The target was an HTH domain-containing protein from Spirulina subsalsa.

Target sequence: MNKKTRKTLVDITPRLMEFRSLPQKTQEELFPLLGAVAQSALQLIDLLESMGETTYEELAAQLGQNPQTISQKLHALIEGGYPIQLDERTAIAKTGRLRRTAKLL

Starting nanobody sequence: QVQLVESGGGSVQAGGSLRLSCVASGDVDSIKYMGWFRQAPGKEREGVAALKKRNRLTYYADSVKGRFTVSLDNAKNTVYLQMNSLKPEDTALYYCAAVDRDIRGPLDPDNYDYWGQGTQVTVSA

The two are predicted to dock like this:
Amino acid sequence: MNKKTRKTLVDITPRLMEFRSLPQKTQEELFPLLGAVAQSALQLIDLLESMGETTYEELAAQLGQNPQTISQKLHALIEGGYPIQLDERTAIAKTGRLRRTAKLL
Amino acid sequence: QVQLVESGGGSVQAGGSLRLSCVASGDVDSIKYMGWFRQAPGKEREGVAALKKRNRLTYYADSVKGRFTVSLDNAKNTVYLQMNSLKPEDTALYYCAAVDRDIRGPLDPDNYDYWGQGTQVTVSA
């Protein structure tokens, strides 16, 4: 994720919170009109809500993105004030896979 | 209350495509998720694909990722399942389902309260 896109996500995060408080019908109607950064962020937030605590790899697979991009978006949302908890402790499973997780607070 | 009517089932050879439709009526503005489920003879009903209405976020079972696409025409209150590269193991009765509350596990049939009657999909070798 480039630096400009990351800054945009940080800057708009309070507006994402406001958008999510709108009536559902309003969200449905306005969502297609949002910019790509906002649409992608709202989908990531809803995915966290629906899956609970989950790995960066699972989030990436669901969104068709790589885990590094997911990490960058999560950190930007947190910097912008979104209540998300990360667990970035590295644990090498028997398969050697990195296990980083995220959840909404 | 919400009513759901599926259509578009049929028979096709392996490698073929079908598109299922599900029209919702009644209190459609209350719906938060819509999903497609399937049941083969002698098996439990399983989640195939689901969609969160407010932001079009989609969910897919691993067995159908890259082959199936769920989409919504909100003006028609219709959800679609585009099924490509069909395999004999996709043979099942396909159900549309909906729920009017936030849920975890959008592919878990136990989370869904409203169900259609089903449409048969048969894929021959």

All structures and changes in binding described here were predicted by a computational model, not measured.

## Mutant 1: Asn55

The first mutation changed binder asparagine 55 to leucine, in CDR2. Asn55 lay against target Phe31 and Asp46, hydrogen-bonding to Asp46 and, through its backbone, to Gln43.

Predicted binding went down, so the starting design remained the template. Leucine reached target Phe19 and Leu42 but lost the Asp46 hydrogen bond, while binder Lys53 lost its salt bridge to target Glu28. The added hydrophobic contact probably could not repay the polar losses.

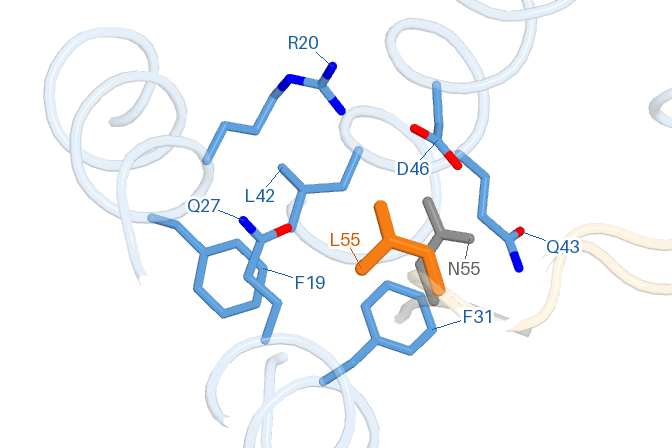
Asparagine 55 (gray) to leucine (orange), with target residues including Phe19, Phe31, Leu42 and Asp46 in blue. Throughout, dashed lines are the polar contacts of just the one model drawn; a bond that most other predictions lack is treated as absent in the text.

## Mutant 2: Leu57

This mutant changed leucine 57 to aspartate. Leu57, also in CDR2, rested on Gln43, Asp46 and Leu47 of a target helix.

The result was a far weaker predicted hit than the template and was dropped. No reliable binding pose emerged, plausibly because a negative charge beside target Asp46 had replaced hydrophobic packing.

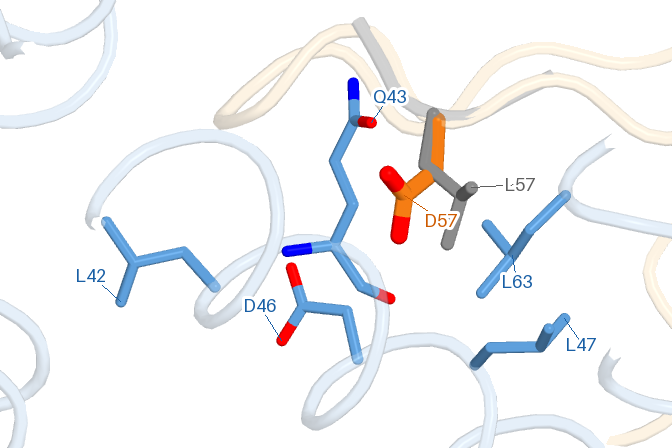
Leucine 57 to aspartate, laid onto the template's pose beside target Gln43, Asp46 and Leu47.

## Mutant 3: Asn55

Changing asparagine 55 to serine shortened the side chain that touched target Phe31 and hydrogen-bonded to Asp46.

The mutation was predicted to enhance affinity, and this mutant became the template. Serine kept the bonds to target Asp46 and Gln43 and settled against Gln43. Binder Arg56 gained contact with target Phe31, while binder Tyr59 reached target Gln62 but lost its Leu47 contact and Ser50 hydrogen bond. A smaller donor may have satisfied Asp46 with less crowding.

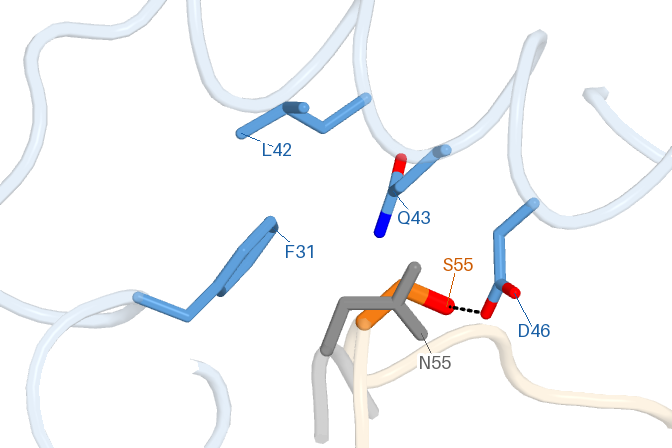
Asparagine 55 to serine, with target Phe31, Leu42, Gln43 and Asp46.

## Mutant 4: Tyr59

Mutating tyrosine 59 to phenylalanine removed the hydroxyl from a CDR2 ring that leaned on target Gln62.

Computed binding stayed about level, and the template kept tyrosine. Phenylalanine touched target Leu47 as well as Gln62, suggesting that the ring alone sufficed in this template.

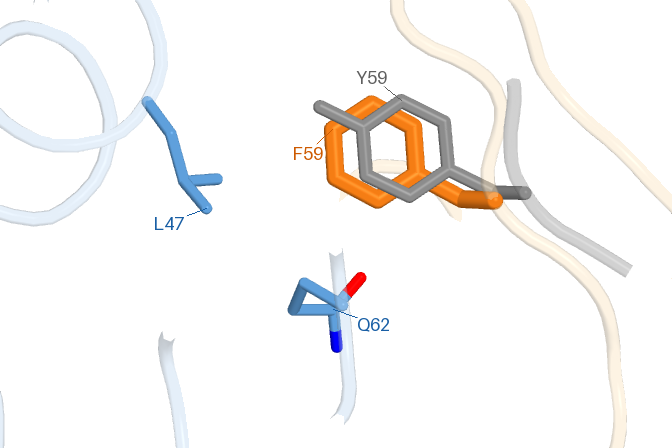
Tyrosine 59 to phenylalanine, with target Leu47 and Gln62.

## Mutant 5: Ser55

Next came serine 55 to arginine. Ser55 sat against target Gln43 and Asp46 and hydrogen-bonded to both.

This mutant was a much weaker predicted hit, so serine stayed. Arginine formed a salt bridge with target Asp46 and a hydrogen bond with Gln27, but also approached the target's positive Arg20. Repulsion and bulk probably outweighed the new bonds.

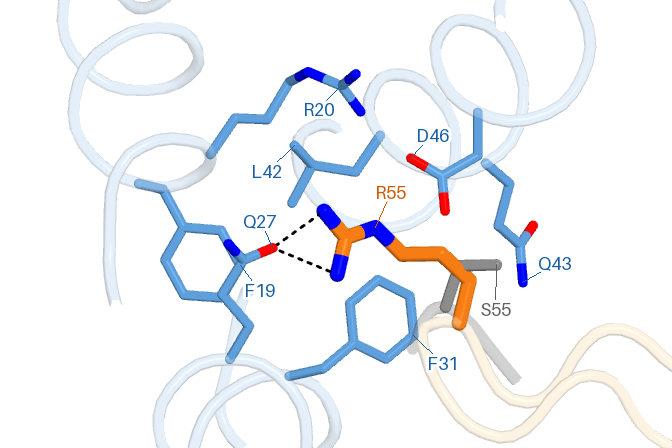
Serine 55 to arginine, with target Arg20, Gln27, Phe31 and Asp46.

## Mutant 6: Pro106

In CDR3, proline 106 to leucine replaced a residue that had no consistent target contact in the template.

The mutation was expected to raise affinity and was carried forward. Leucine lay against target Ser50, and binder Arg54 and Leu57 gained contact with target Asp46, although some contacts elsewhere were lost. The benefit may have come from the new packing or from releasing proline's backbone constraint.

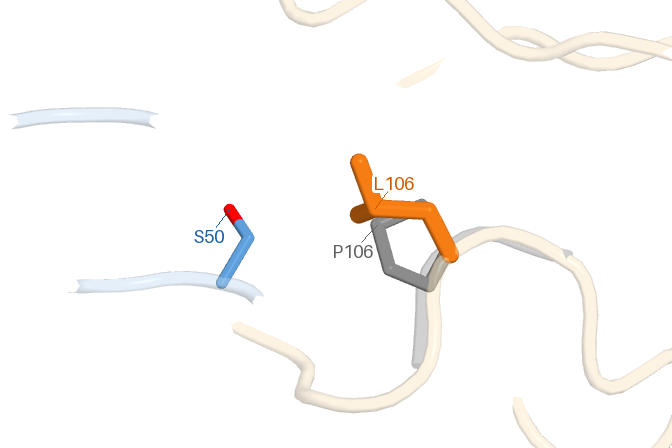
Proline 106 to leucine beside target Ser50, with the old binder laid onto the new pose.

## Mutant 7: Lys52 and Ser55

This mutant combined lysine 52 to histidine with serine 55 to methionine. Lys52, in CDR2, formed salt bridges with target Asp46 and Glu49 and a hydrogen bond with Ser50. Binder Ser55 touched target Phe31 and bonded to Gln43 and Asp46.

Predicted binding fell sharply, and neither mutation was kept. The complex could not be modelled reliably. Methionine could not have supplied serine's side-chain hydrogen bond, but the effects of the two mutations could not be separated.

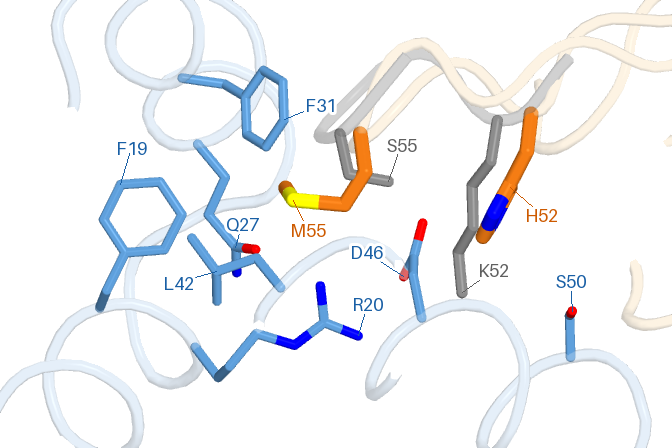
Lysine 52 to histidine and serine 55 to methionine, with target Phe31, Asp46 and Ser50.

## Mutant 8: Leu57

Leucine 57 to glutamate altered the side chain lying across target Gln43, Asp46 and Leu47.

The model rated this a far weaker hit than the template, which was retained. As with aspartate, the pose was uncertain. Extra length apparently did not make an acid acceptable near target Asp46.

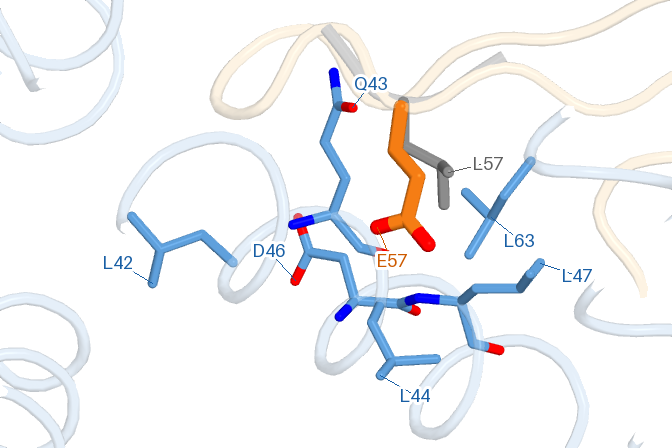
Leucine 57 to glutamate, laid onto the template's pose near target Gln43, Asp46 and Leu47.

## Mutant 9: Ser55 and Leu57

Serine 55 to alanine was paired with leucine 57 to histidine. Both old residues contacted target Gln43 and Asp46, with serine also reaching Phe31 and leucine reaching Leu47.

The pair was predicted to reduce affinity greatly and was discarded. No dependable pose was found. Removing the hydroxyl, replacing leucine with a polar ring, or both could have been responsible.

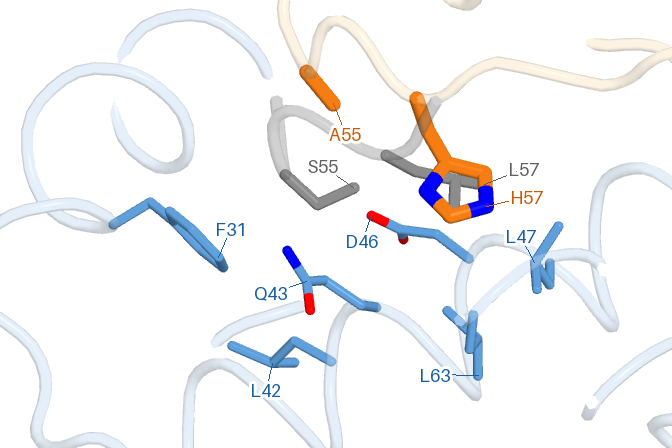
Serine 55 to alanine and leucine 57 to histidine, with target Phe31, Gln43, Asp46 and Leu47.

## Mutant 10: Arg56

This CDR2 mutation changed arginine 56 to leucine. Arg56 touched target Phe31 and hydrogen-bonded to the backbone of Glu28.

Modelled binding held roughly steady, and arginine remained in the template. Leucine kept the Phe31 contact without the hydrogen bond, suggesting that this bond contributed little.

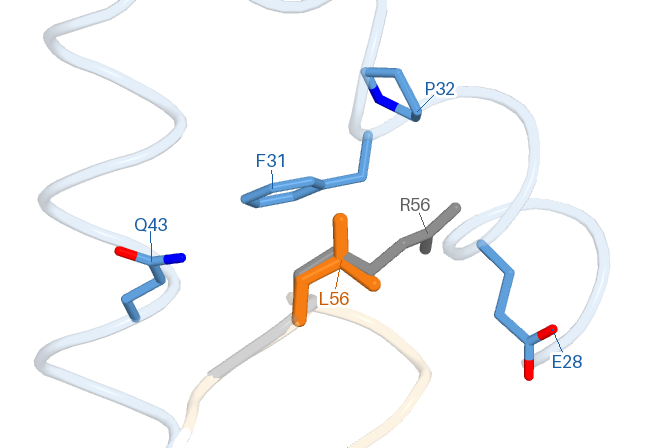
Arginine 56 to leucine, with target Glu28, Phe31 and Pro32.

## Mutant 11: Arg104

Arginine 104 to serine shortened a CDR3 side chain that rested on target Ser50.

The mutant was a weaker predicted hit and was set aside. Serine only grazed Ser50, so arginine's reach probably mattered, and perhaps also its charge near target Glu49.

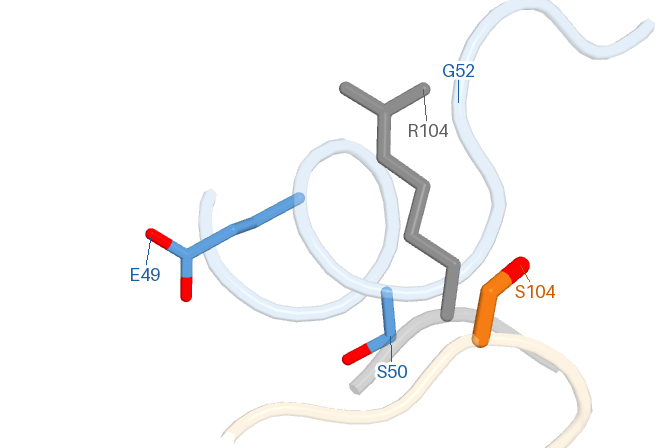
Arginine 104 to serine, with target Glu49, Ser50 and Gly52.

## Mutant 12: Ser55

Serine 55 to isoleucine placed a branched side chain where serine touched target Phe31 and bonded to Gln43 and Asp46.

Affinity was predicted to drop steeply, leaving the template unchanged. Isoleucine added packing against target Leu42 and Gln43 but lost the Asp46 hydrogen bond, and binder Arg56 left target Phe31. Covering a carboxylate with a nonpolar group was probably costly.

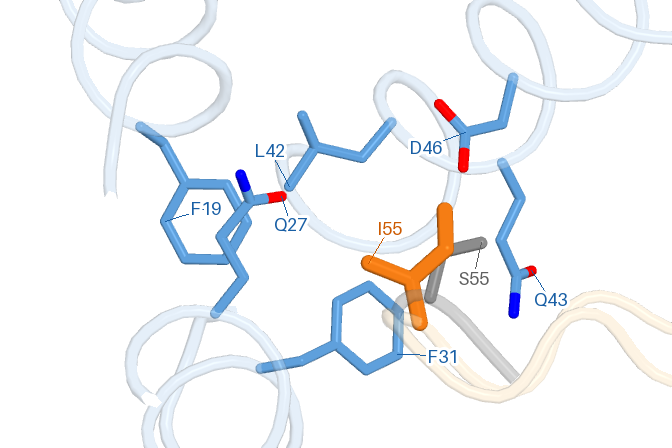
Serine 55 to isoleucine, with target Phe31, Leu42, Gln43 and Asp46.

## Mutant 13: Lys52 and Pro109

Lysine 52 to threonine came together with proline 109 to alanine. Lys52 paired with target Asp46 and Glu49 and hydrogen-bonded to Ser50, whereas Pro109, in CDR3, made no lasting target contact.

Predicted binding went up, and both mutations entered the template. Threonine gave up the salt bridges but touched and hydrogen-bonded to target Asp46, while Ala109 still lacked a regular partner. Binder Leu106 reached target Met51, and binder Arg54 lost its salt bridge to Asp46. A compact donor may have fitted better, or alanine may have relaxed CDR3, but neither mutation was tested alone.

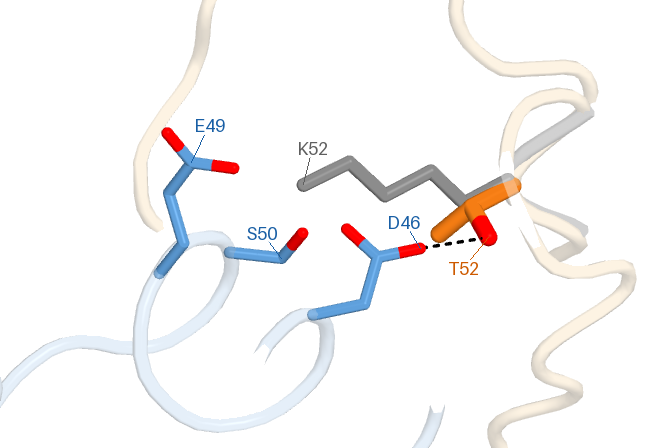
Lysine 52 to threonine, with target Asp46, Glu49 and Ser50.

## Mutant 14: Tyr33 and Leu57

This mutant joined tyrosine 33 to phenylalanine, in CDR1, with leucine 57 to proline. Tyr33 brushed target Ser50, while Leu57 covered target Gln43, Asp46 and Leu47.

It was computed to be a much weaker hit and was not kept. Phenylalanine settled on Ser50, but proline retained only the Gln43 contact. Lost packing and a constrained CDR2 backbone seemed likely causes, although a contribution from position 33 could not be excluded.

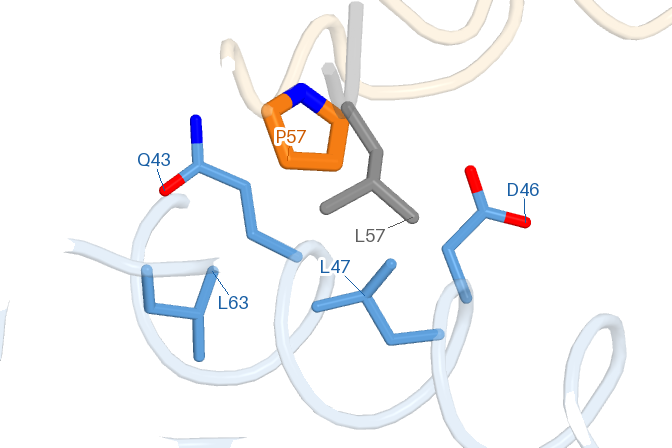
Leucine 57 to proline, with target Gln43, Asp46 and Leu47.

## Mutant 15: Ser55

Serine 55 to leucine replaced the residue lying against target Phe31, Gln43 and Asp46 and bonding to the latter two.

The mutation was predicted to weaken affinity severely, and the template stood. The model could not place this binder with confidence. As before, a bulky side chain unable to bond to Asp46 was the likely problem.

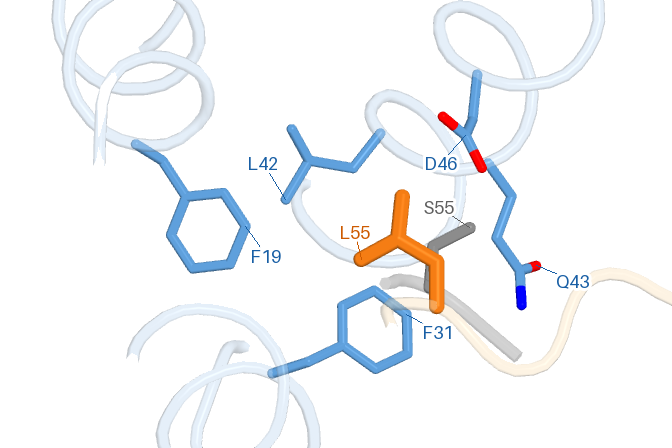
Serine 55 to leucine, with target Phe19, Phe31, Leu42 and Asp46.

## Mutant 16: Ser55 and Tyr59

Serine 55 to lysine accompanied tyrosine 59 to serine. Ser55 bonded to target Gln43 and Asp46. By now, Tyr59 touched target Leu47, Met51 and Gln62 and hydrogen-bonded to Glu58.

Expected binding fell far below the template's, and the mutant was dropped. No trustworthy pose emerged. Lysine may have brought the same difficulties as arginine, and removing the aromatic ring may have cost packing.

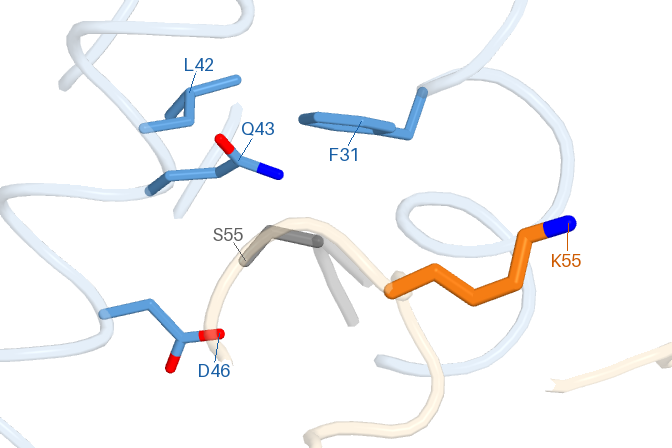
Serine 55 to lysine, laid onto the template's pose near target Phe31, Gln43 and Asp46.

## What the predictions favored

The best design was mutant 13, which was predicted to bind far better than the start and had a confidently modelled interface. It carried lysine 52 to threonine, asparagine 55 to serine, proline 106 to leucine and proline 109 to alanine.

Final sequence: QVQLVESGGGSVQAGGSLRLSCVASGDVDSIKYMGWFRQAPGKEREGVAALTKRSRLTYYADSVKGRFTVSLDNAKNTVYLQMNSLKPEDTALYYCAAVDRDIRGLLDADNYDYWGQGTQVTVSA

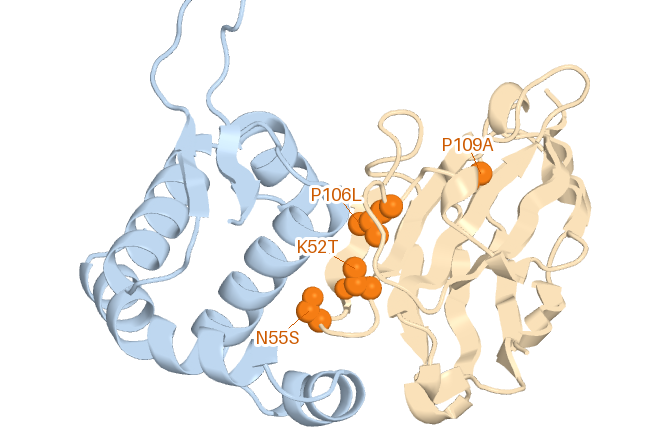
The final complex, with the target pale blue, the binder pale orange and the mutated side chains as orange spheres.

The predictions favored an interface carried by CDR2 around target Asp46. Binder position 55 did best with a small, neutral hydrogen-bond donor, and position 57 with leucine against target Gln43, Asp46 and Leu47. Threonine suited position 52, at least alongside Ala109. Position 56 accepted arginine or leucine against target Phe31, and position 59 accepted tyrosine or phenylalanine in an earlier template. In CDR3, the model preferred arginine's long side chain at 104 and leucine at 106, near target Ser50 and Met51.

The predictions argued against bulky or positively charged residues at 55, acids and probably proline at 57, and trimming Arg104 to serine. At position 55, neither extra hydrophobic contact nor a new salt bridge made up for losing serine's compact hydrogen bond to target Asp46.